# Reworking a nanobody against a Mor transcription activator domain-containing protein

The target was a bacterial Mor transcription activator domain-containing protein, possibly just one domain of it: MSDVLVEFIREEIYQEGMRRGLDPKNALDTASVVEARIRQTFGGHEMYIHAMKKGARNQLIFADFSGNNHDQVCLKWGISRRTLQRIVADSYGAR

The starting binder was a 116-residue nanobody: EVKLVESGGGLVQPGGSLRLSCAASGSISSFYVMGWYRQTPGKQRDLVADILRYGSTFYGDSVKGRFTISRDNTKNTVYLQMNSLKPEDTAVYYCYGYLSYSEDYWGQGTQVTVSS

The site was a helical surface running from target Val4 to Glu35, with both chains numbered sequentially rather than by an antibody scheme. The binder's CDR2 faced target Glu7, Glu11, Tyr14, Gln15 and Met18. CDR3 lay along target Lys25, Leu28, Asp29, Ser32 and Val33, while CDR1 reached target Arg10, Leu28 and Glu35. Every structure and binding effect described here was computed, not measured.

## Trial 1: F58W

One would expect the F58W variant to bind the target about as tightly as the starting design. Binder Phe58, in CDR2, rested against target Met18, and tryptophan did the same. Methionine's flexible, sulfur-containing side chain sits well on aromatic rings, and apparently either ring served. Elsewhere, binder Tyr98 lost its packing against target Ser32. The starting design was kept.

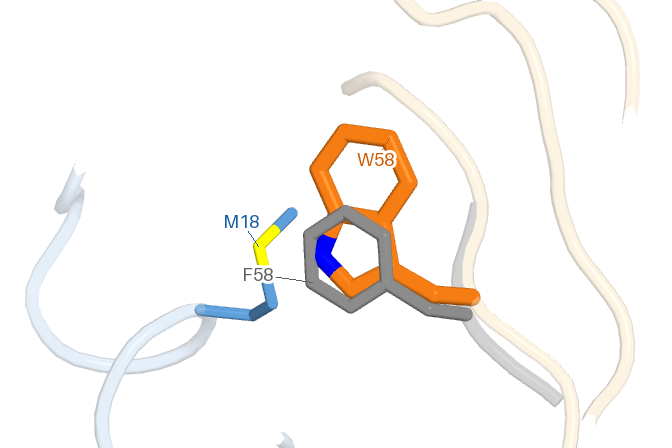
F58W beside target Met18, with the old side chain in gray, the new one in orange and the target in blue. Here and below, any dashes link polar atoms that lie close in one sampled model; the text follows the consensus of the predictions, so the two can differ.

## Trial 2: D104E

Judged against the starting design, the D104E variant's predicted hold was neither firmer nor looser. Binder Asp104, in CDR3, formed a salt bridge with target Lys25. Glutamate, one methylene longer, preserved the bridge and also packed against the lysine. The added contact brought no evident benefit, so aspartate stayed.

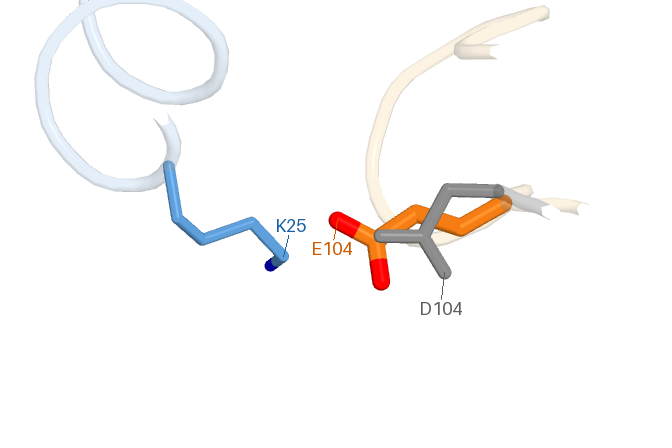
D104E next to target Lys25.

## Trial 3: Y96N+S100G+Y101I

In this model, Y96N+S100G+Y101I appeared to leave the nanobody worse at binding the target. Of these CDR3 residues, Tyr101 had leaned on target Asp29 and Val33, Tyr96 had only grazed target Lys25 and Leu28, and Ser100 had just brushed target Ser32.

The variant could not be placed reliably, so there were no new contacts to interpret. Removing two rings while adding a flexible glycine may have loosened the loop, but no single replacement could be blamed. All three were dropped.

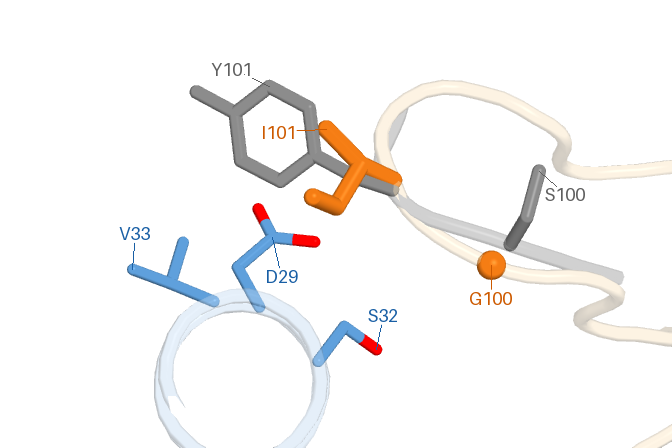
Y101I and S100G with target Asp29, Ser32 and Val33.

## Trial 4: V33W+R53E+S100Q

The V33W+R53E+S100Q variant was expected to bind more weakly than the starting design. Binder Val33, in CDR1, had contacted target Leu28. Binder Arg53, in CDR2, had formed a salt bridge with target Glu7 while sitting near the like-charged target Arg10, and binder Ser100 had been peripheral.

No dependable pose emerged, and the set was discarded. Glutamate could have repelled target Glu7, and tryptophan could have been too bulky beside target Leu28, but the trial did not separate these possibilities.

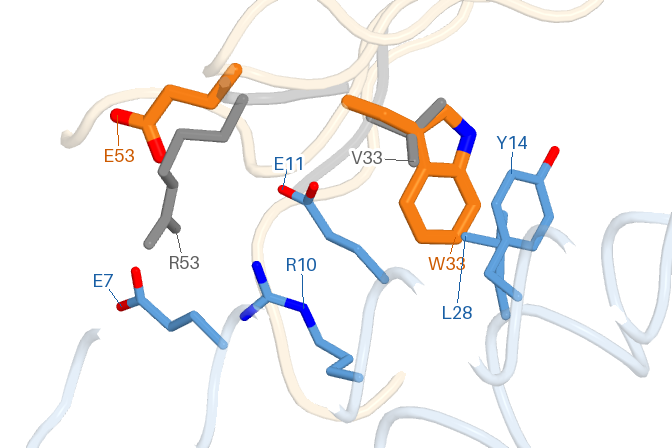
V33W and R53E, with the variant laid onto the earlier design's pose, near target Glu7, Arg10, Glu11, Tyr14 and Leu28.

## Trial 5: Y101L

With Y101L, the modelled hold on the target was about as firm as the starting design's. Leucine at this CDR3 position lay against target Asp29 and Val33, just as tyrosine had. That suggested that neither the ring nor its hydroxyl was needed to cover this patch. The replacement was not carried forward.

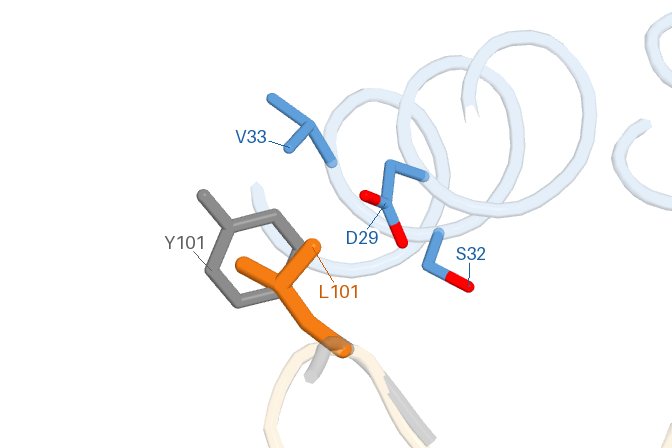
Y101L alongside target Asp29, Ser32 and Val33.

## Trial 6: F58S

F58S appeared, in the model, to make the nanobody a poorer binder. Phenylalanine had covered target Met18, whereas the serine variant had no trustworthy placement on the target. Since tryptophan had been tolerated, the likely explanation was that this CDR2 position needed a broad nonpolar surface, which a small polar side chain cannot offer. Phenylalanine stayed.

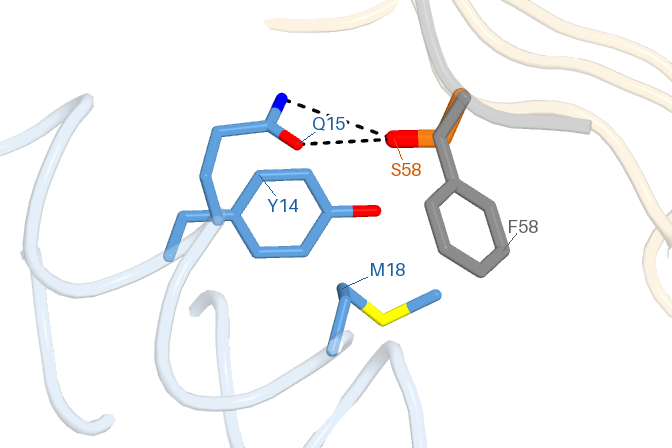
F58S with target Tyr14, Gln15 and Met18.

## Trial 7: L52F+F58L+D104N

One would expect L52F+F58L+D104N to weaken binding relative to the starting design. In CDR2, binder Leu52 had nestled among target Glu11, Tyr14 and Gln15, and Phe58 had met target Met18. In CDR3, Asp104 had paired with target Lys25.

The variant's pose was too uncertain to read. Crowding at position 52, loss of the ring at 58 and loss of the charge at 104 were all plausible costs, though none was isolated. The set was not kept.

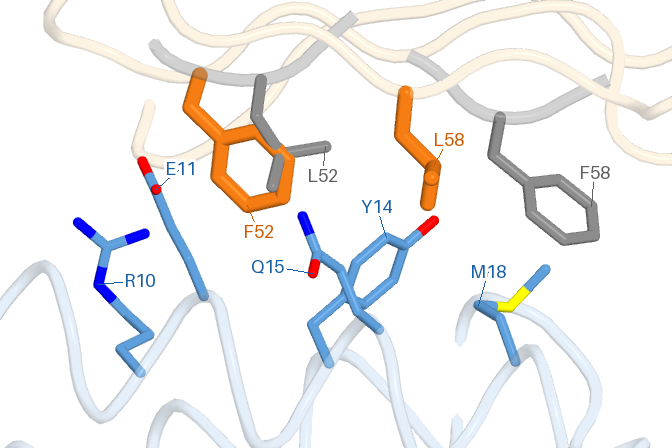
L52F and F58L facing target Arg10, Glu11, Tyr14, Gln15 and Met18.

## Trial 8: Y96R

Compared with the starting design, the Y96R variant had a looser predicted hold. Binder Tyr96, at the base of CDR3, had made only glancing contact with target Lys25 and Leu28, and the variant gave no reliable pose, so the contacts did not explain the loss. The ring may have supported the nanobody's own loop, or arginine may have been unwelcome near the target lysine. Tyrosine was retained.

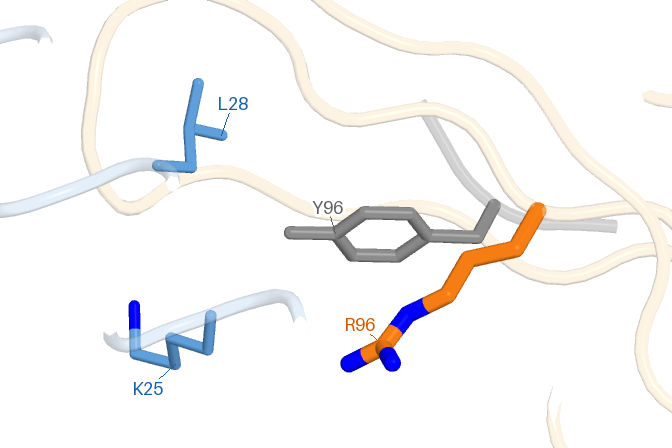
Y96R near target Lys25 and Leu28.

## Trial 9: Y98K

In this model, Y98K left the nanobody less able to bind. Binder Tyr98, in CDR3, had stretched across target Lys25, Leu28 and Ser32, hydrogen bonding to the target's Asp29, Ser32 and Leu28 backbone. With lysine, no convincing complex was predicted. Losing those contacts could have mattered, as could putting a positive charge beside target Lys25. The starting design remained the best design so far.

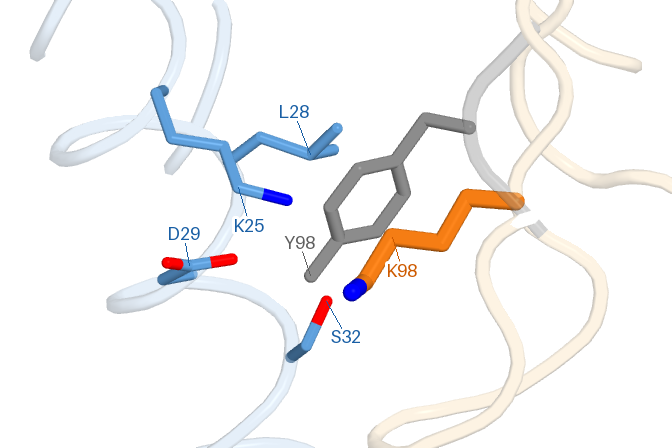
Y98K among target Lys25, Leu28, Asp29 and Ser32.

## Trial 10: Y54L

The Y54L variant was expected to bind more tightly than the starting design. Binder Tyr54, in CDR2, had packed against target Glu7 and Glu11 and hydrogen bonded to Glu7. Leucine gave up that bond but still touched both glutamates, reached target Phe8 and made a hydrogen bond to Glu11 through its own backbone.

A hydrophobic contact with the phenylalanine ring, together with a better seated backbone, probably outweighed the lost bond. Y54L was carried forward as the best design so far.

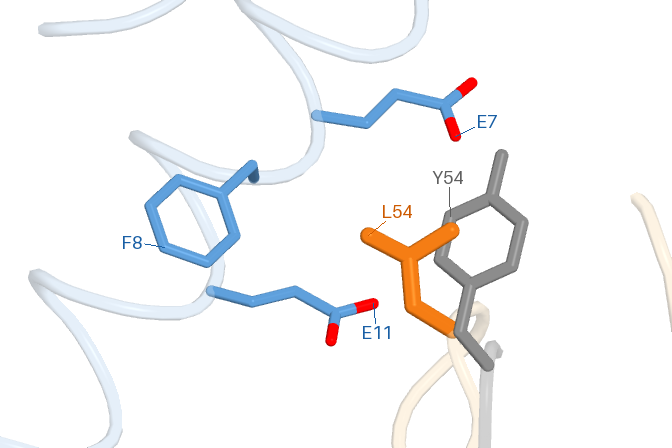
Y54L with target Glu7, Phe8 and Glu11.

## Trial 11: R53K+F58W+Y101P

Judged against the Y54L design, adding R53K+F58W+Y101P gave a firmer predicted hold. Binder Lys53 kept the salt bridge to target Glu7 and the backbone hydrogen bond to target Glu11 that arginine made in that design. It also packed against Glu7 and no longer sat close to target Arg10, which may have eased repulsion. Binder Trp58 covered target Met18 as phenylalanine had.

In CDR3, Pro101 retained the contact with target Asp29, exchanged target Val33 for Ser32 and gained a backbone hydrogen bond to target Lys25. Proline may also have stiffened the loop. Binder Asp104 lost its salt bridge to that lysine. No replacement could be credited alone, and all three joined the best design so far.

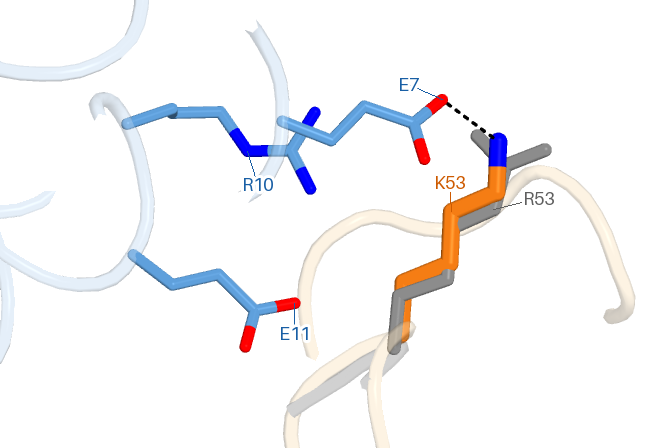
R53K beside target Glu7, Arg10 and Glu11.

## Trial 12: Y98S

In the model, Y98S appeared to leave binding no better or worse than in the best design so far. Binder Tyr98 had packed against target Lys25, Leu28 and Ser32 and hydrogen bonded to Asp29 and the Leu28 backbone, whereas serine scarcely reached Leu28. Binder Val33 also came away from target Leu28, and binder Pro101 from target Asp29.

New contacts may have compensated: binder Tyr32 met target Leu28, binder Ser56 hydrogen bonded to target Glu11, and the backbone of binder Thr57 bonded to target Gln15. The earlier trouble with lysine may therefore have reflected its charge more than the missing ring, although the parent designs differed. Serine was not adopted.

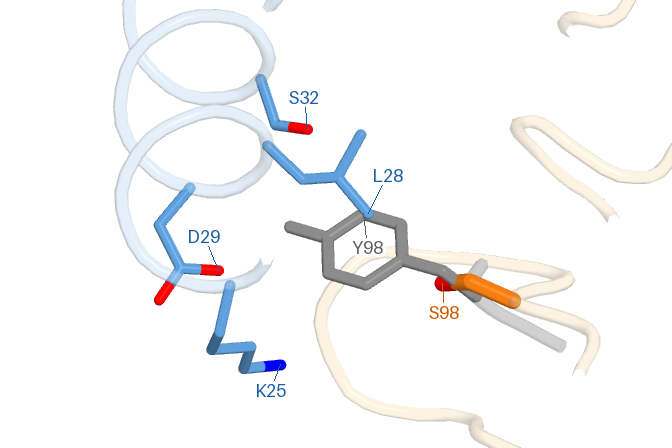
Y98S with target Lys25, Leu28, Asp29 and Ser32.

## Trial 13: L54V

One would expect the L54V variant to bind more weakly than the best design so far. Valine touched only target Glu11, losing leucine's contacts with target Glu7 and Phe8 and its backbone hydrogen bond to Glu11. Binder Lys53 also stopped packing against Glu7. Valine is shorter and branches closer to the backbone, so it presumably lacked the reach. Leucine stayed.

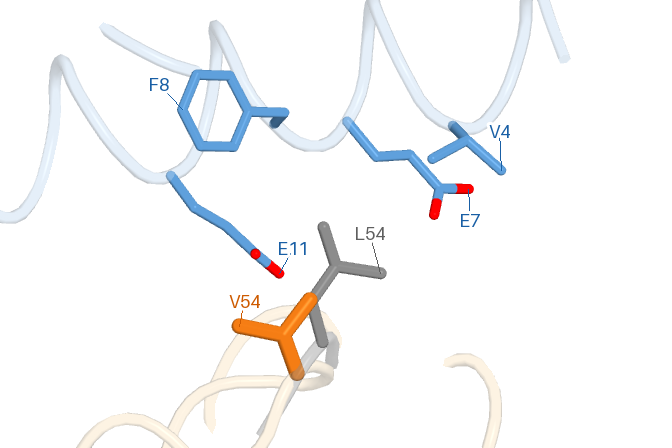
L54V near target Val4, Glu7, Phe8 and Glu11.

## Trial 14: Y32L+L54M+Y98D

The computed hold of Y32L+L54M+Y98D was about level with that of the best design so far. In CDR1, Tyr32 had packed against target Arg10 and hydrogen bonded to target Glu35, while leucine contacted target Leu28 instead. Binder Met54 reproduced the contacts of Leu54, consistent with a need for reach.

Binder Asp98 lost tyrosine's hydrogen bonds and much of its packing, but still touched target Leu28 and formed a salt bridge with target Lys25. The backbone of binder Thr57 gained a hydrogen bond to target Gln15. Gains and losses may have cancelled, and the set was not kept.

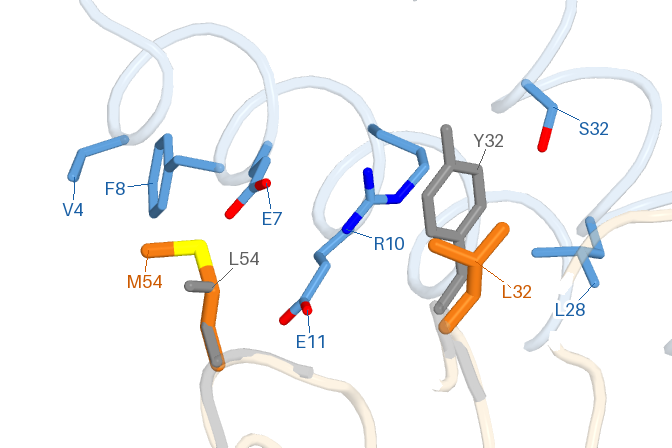
L54M and Y32L with target Val4, Glu7, Phe8, Arg10, Glu11, Leu28 and Ser32.

## Trial 15: W58F

In this model, W58F made no clear difference to binding. Phenylalanine sat against target Met18 just as tryptophan did, echoing the first trial. This reversal suggested that the gain in trial 11 came from R53K, Y101P or both. The best design so far kept its tryptophan.

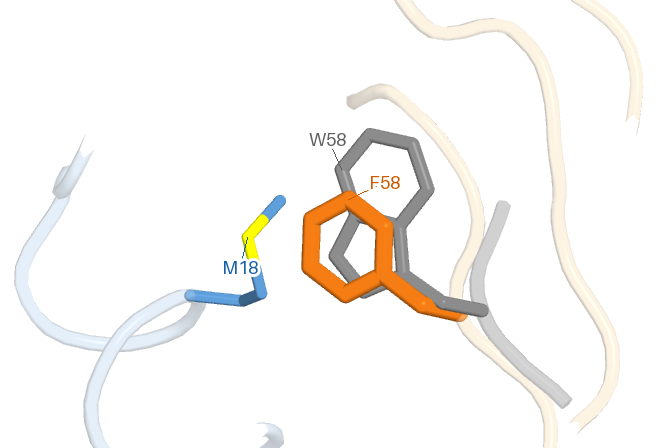
W58F beside target Met18.

## Trial 16: Y32K

The Y32K variant was expected to bind more tightly than the best design so far. At this CDR1 position, tyrosine's hydrogen bond to target Glu35 gave way to a salt bridge. Lysine still packed against target Arg10, now bringing like charges close together, but the attraction to the glutamate apparently outweighed that cost. Y32K was kept.

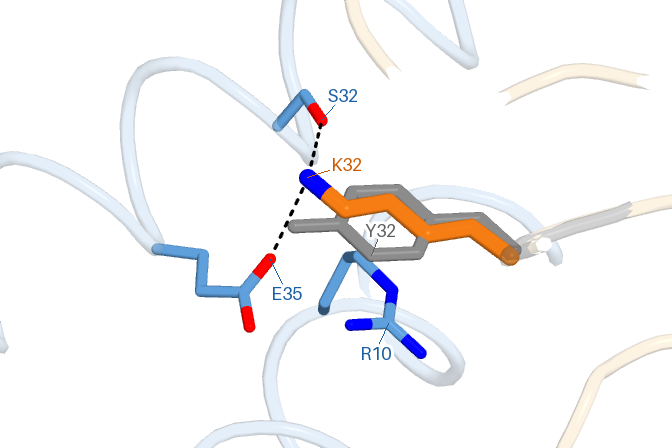
Y32K with target Arg10, Ser32 and Glu35.

## The final design and what the target favored

The best design overall carried Y32K+R53K+Y54L+F58W+Y101P: EVKLVESGGGLVQPGGSLRLSCAASGSISSFKVMGWYRQTPGKQRDLVADILKLGSTWYGDSVKGRFTISRDNTKNTVYLQMNSLKPEDTAVYYCYGYLSPSEDYWGQGTQVTVSS

It was predicted to bind far better than the starting design, although its modelled interface was only moderately confident.

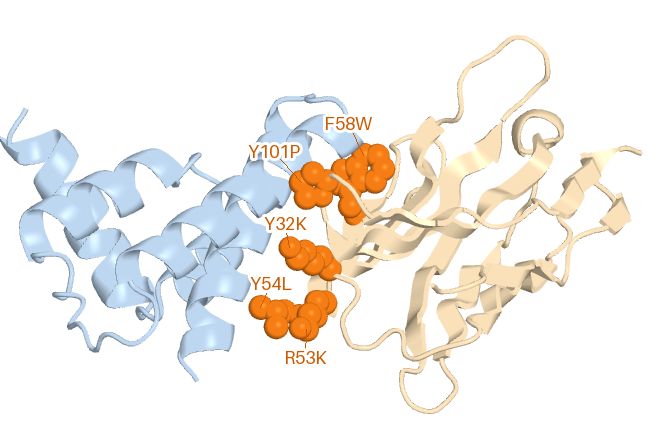
The whole final complex, with the target in pale blue, the binder in pale orange and side chains that differ from the start as orange spheres.

In CDR2, the predictions favored an aliphatic side chain at binder position 54 long enough to reach target Phe8, and an aromatic ring at 58 over target Met18. They also favored positive charges facing the target's glutamates, with binder Lys32 at Glu35 and, on less direct evidence, binder Lys53 at Glu7.

Unchanged residues carried much of the remaining interface: binder Val33 on target Leu28, framework Leu47 on target Pro24, and binder Asp50 and Leu52 around target Tyr14. Parts of CDR3 were flexible in what they accepted. Position 101 took tyrosine, leucine or, within a favorable combination, proline, while position 98 tolerated serine despite tyrosine's extensive contacts.

The predictions argued against shortening binder position 54 to valine, putting serine at 58, or placing a positive charge at 96 or 98 near target Lys25. An acid at 53 and extra bulk at 33 or 52 also deserved caution, though these were seen only in combination with other replacements.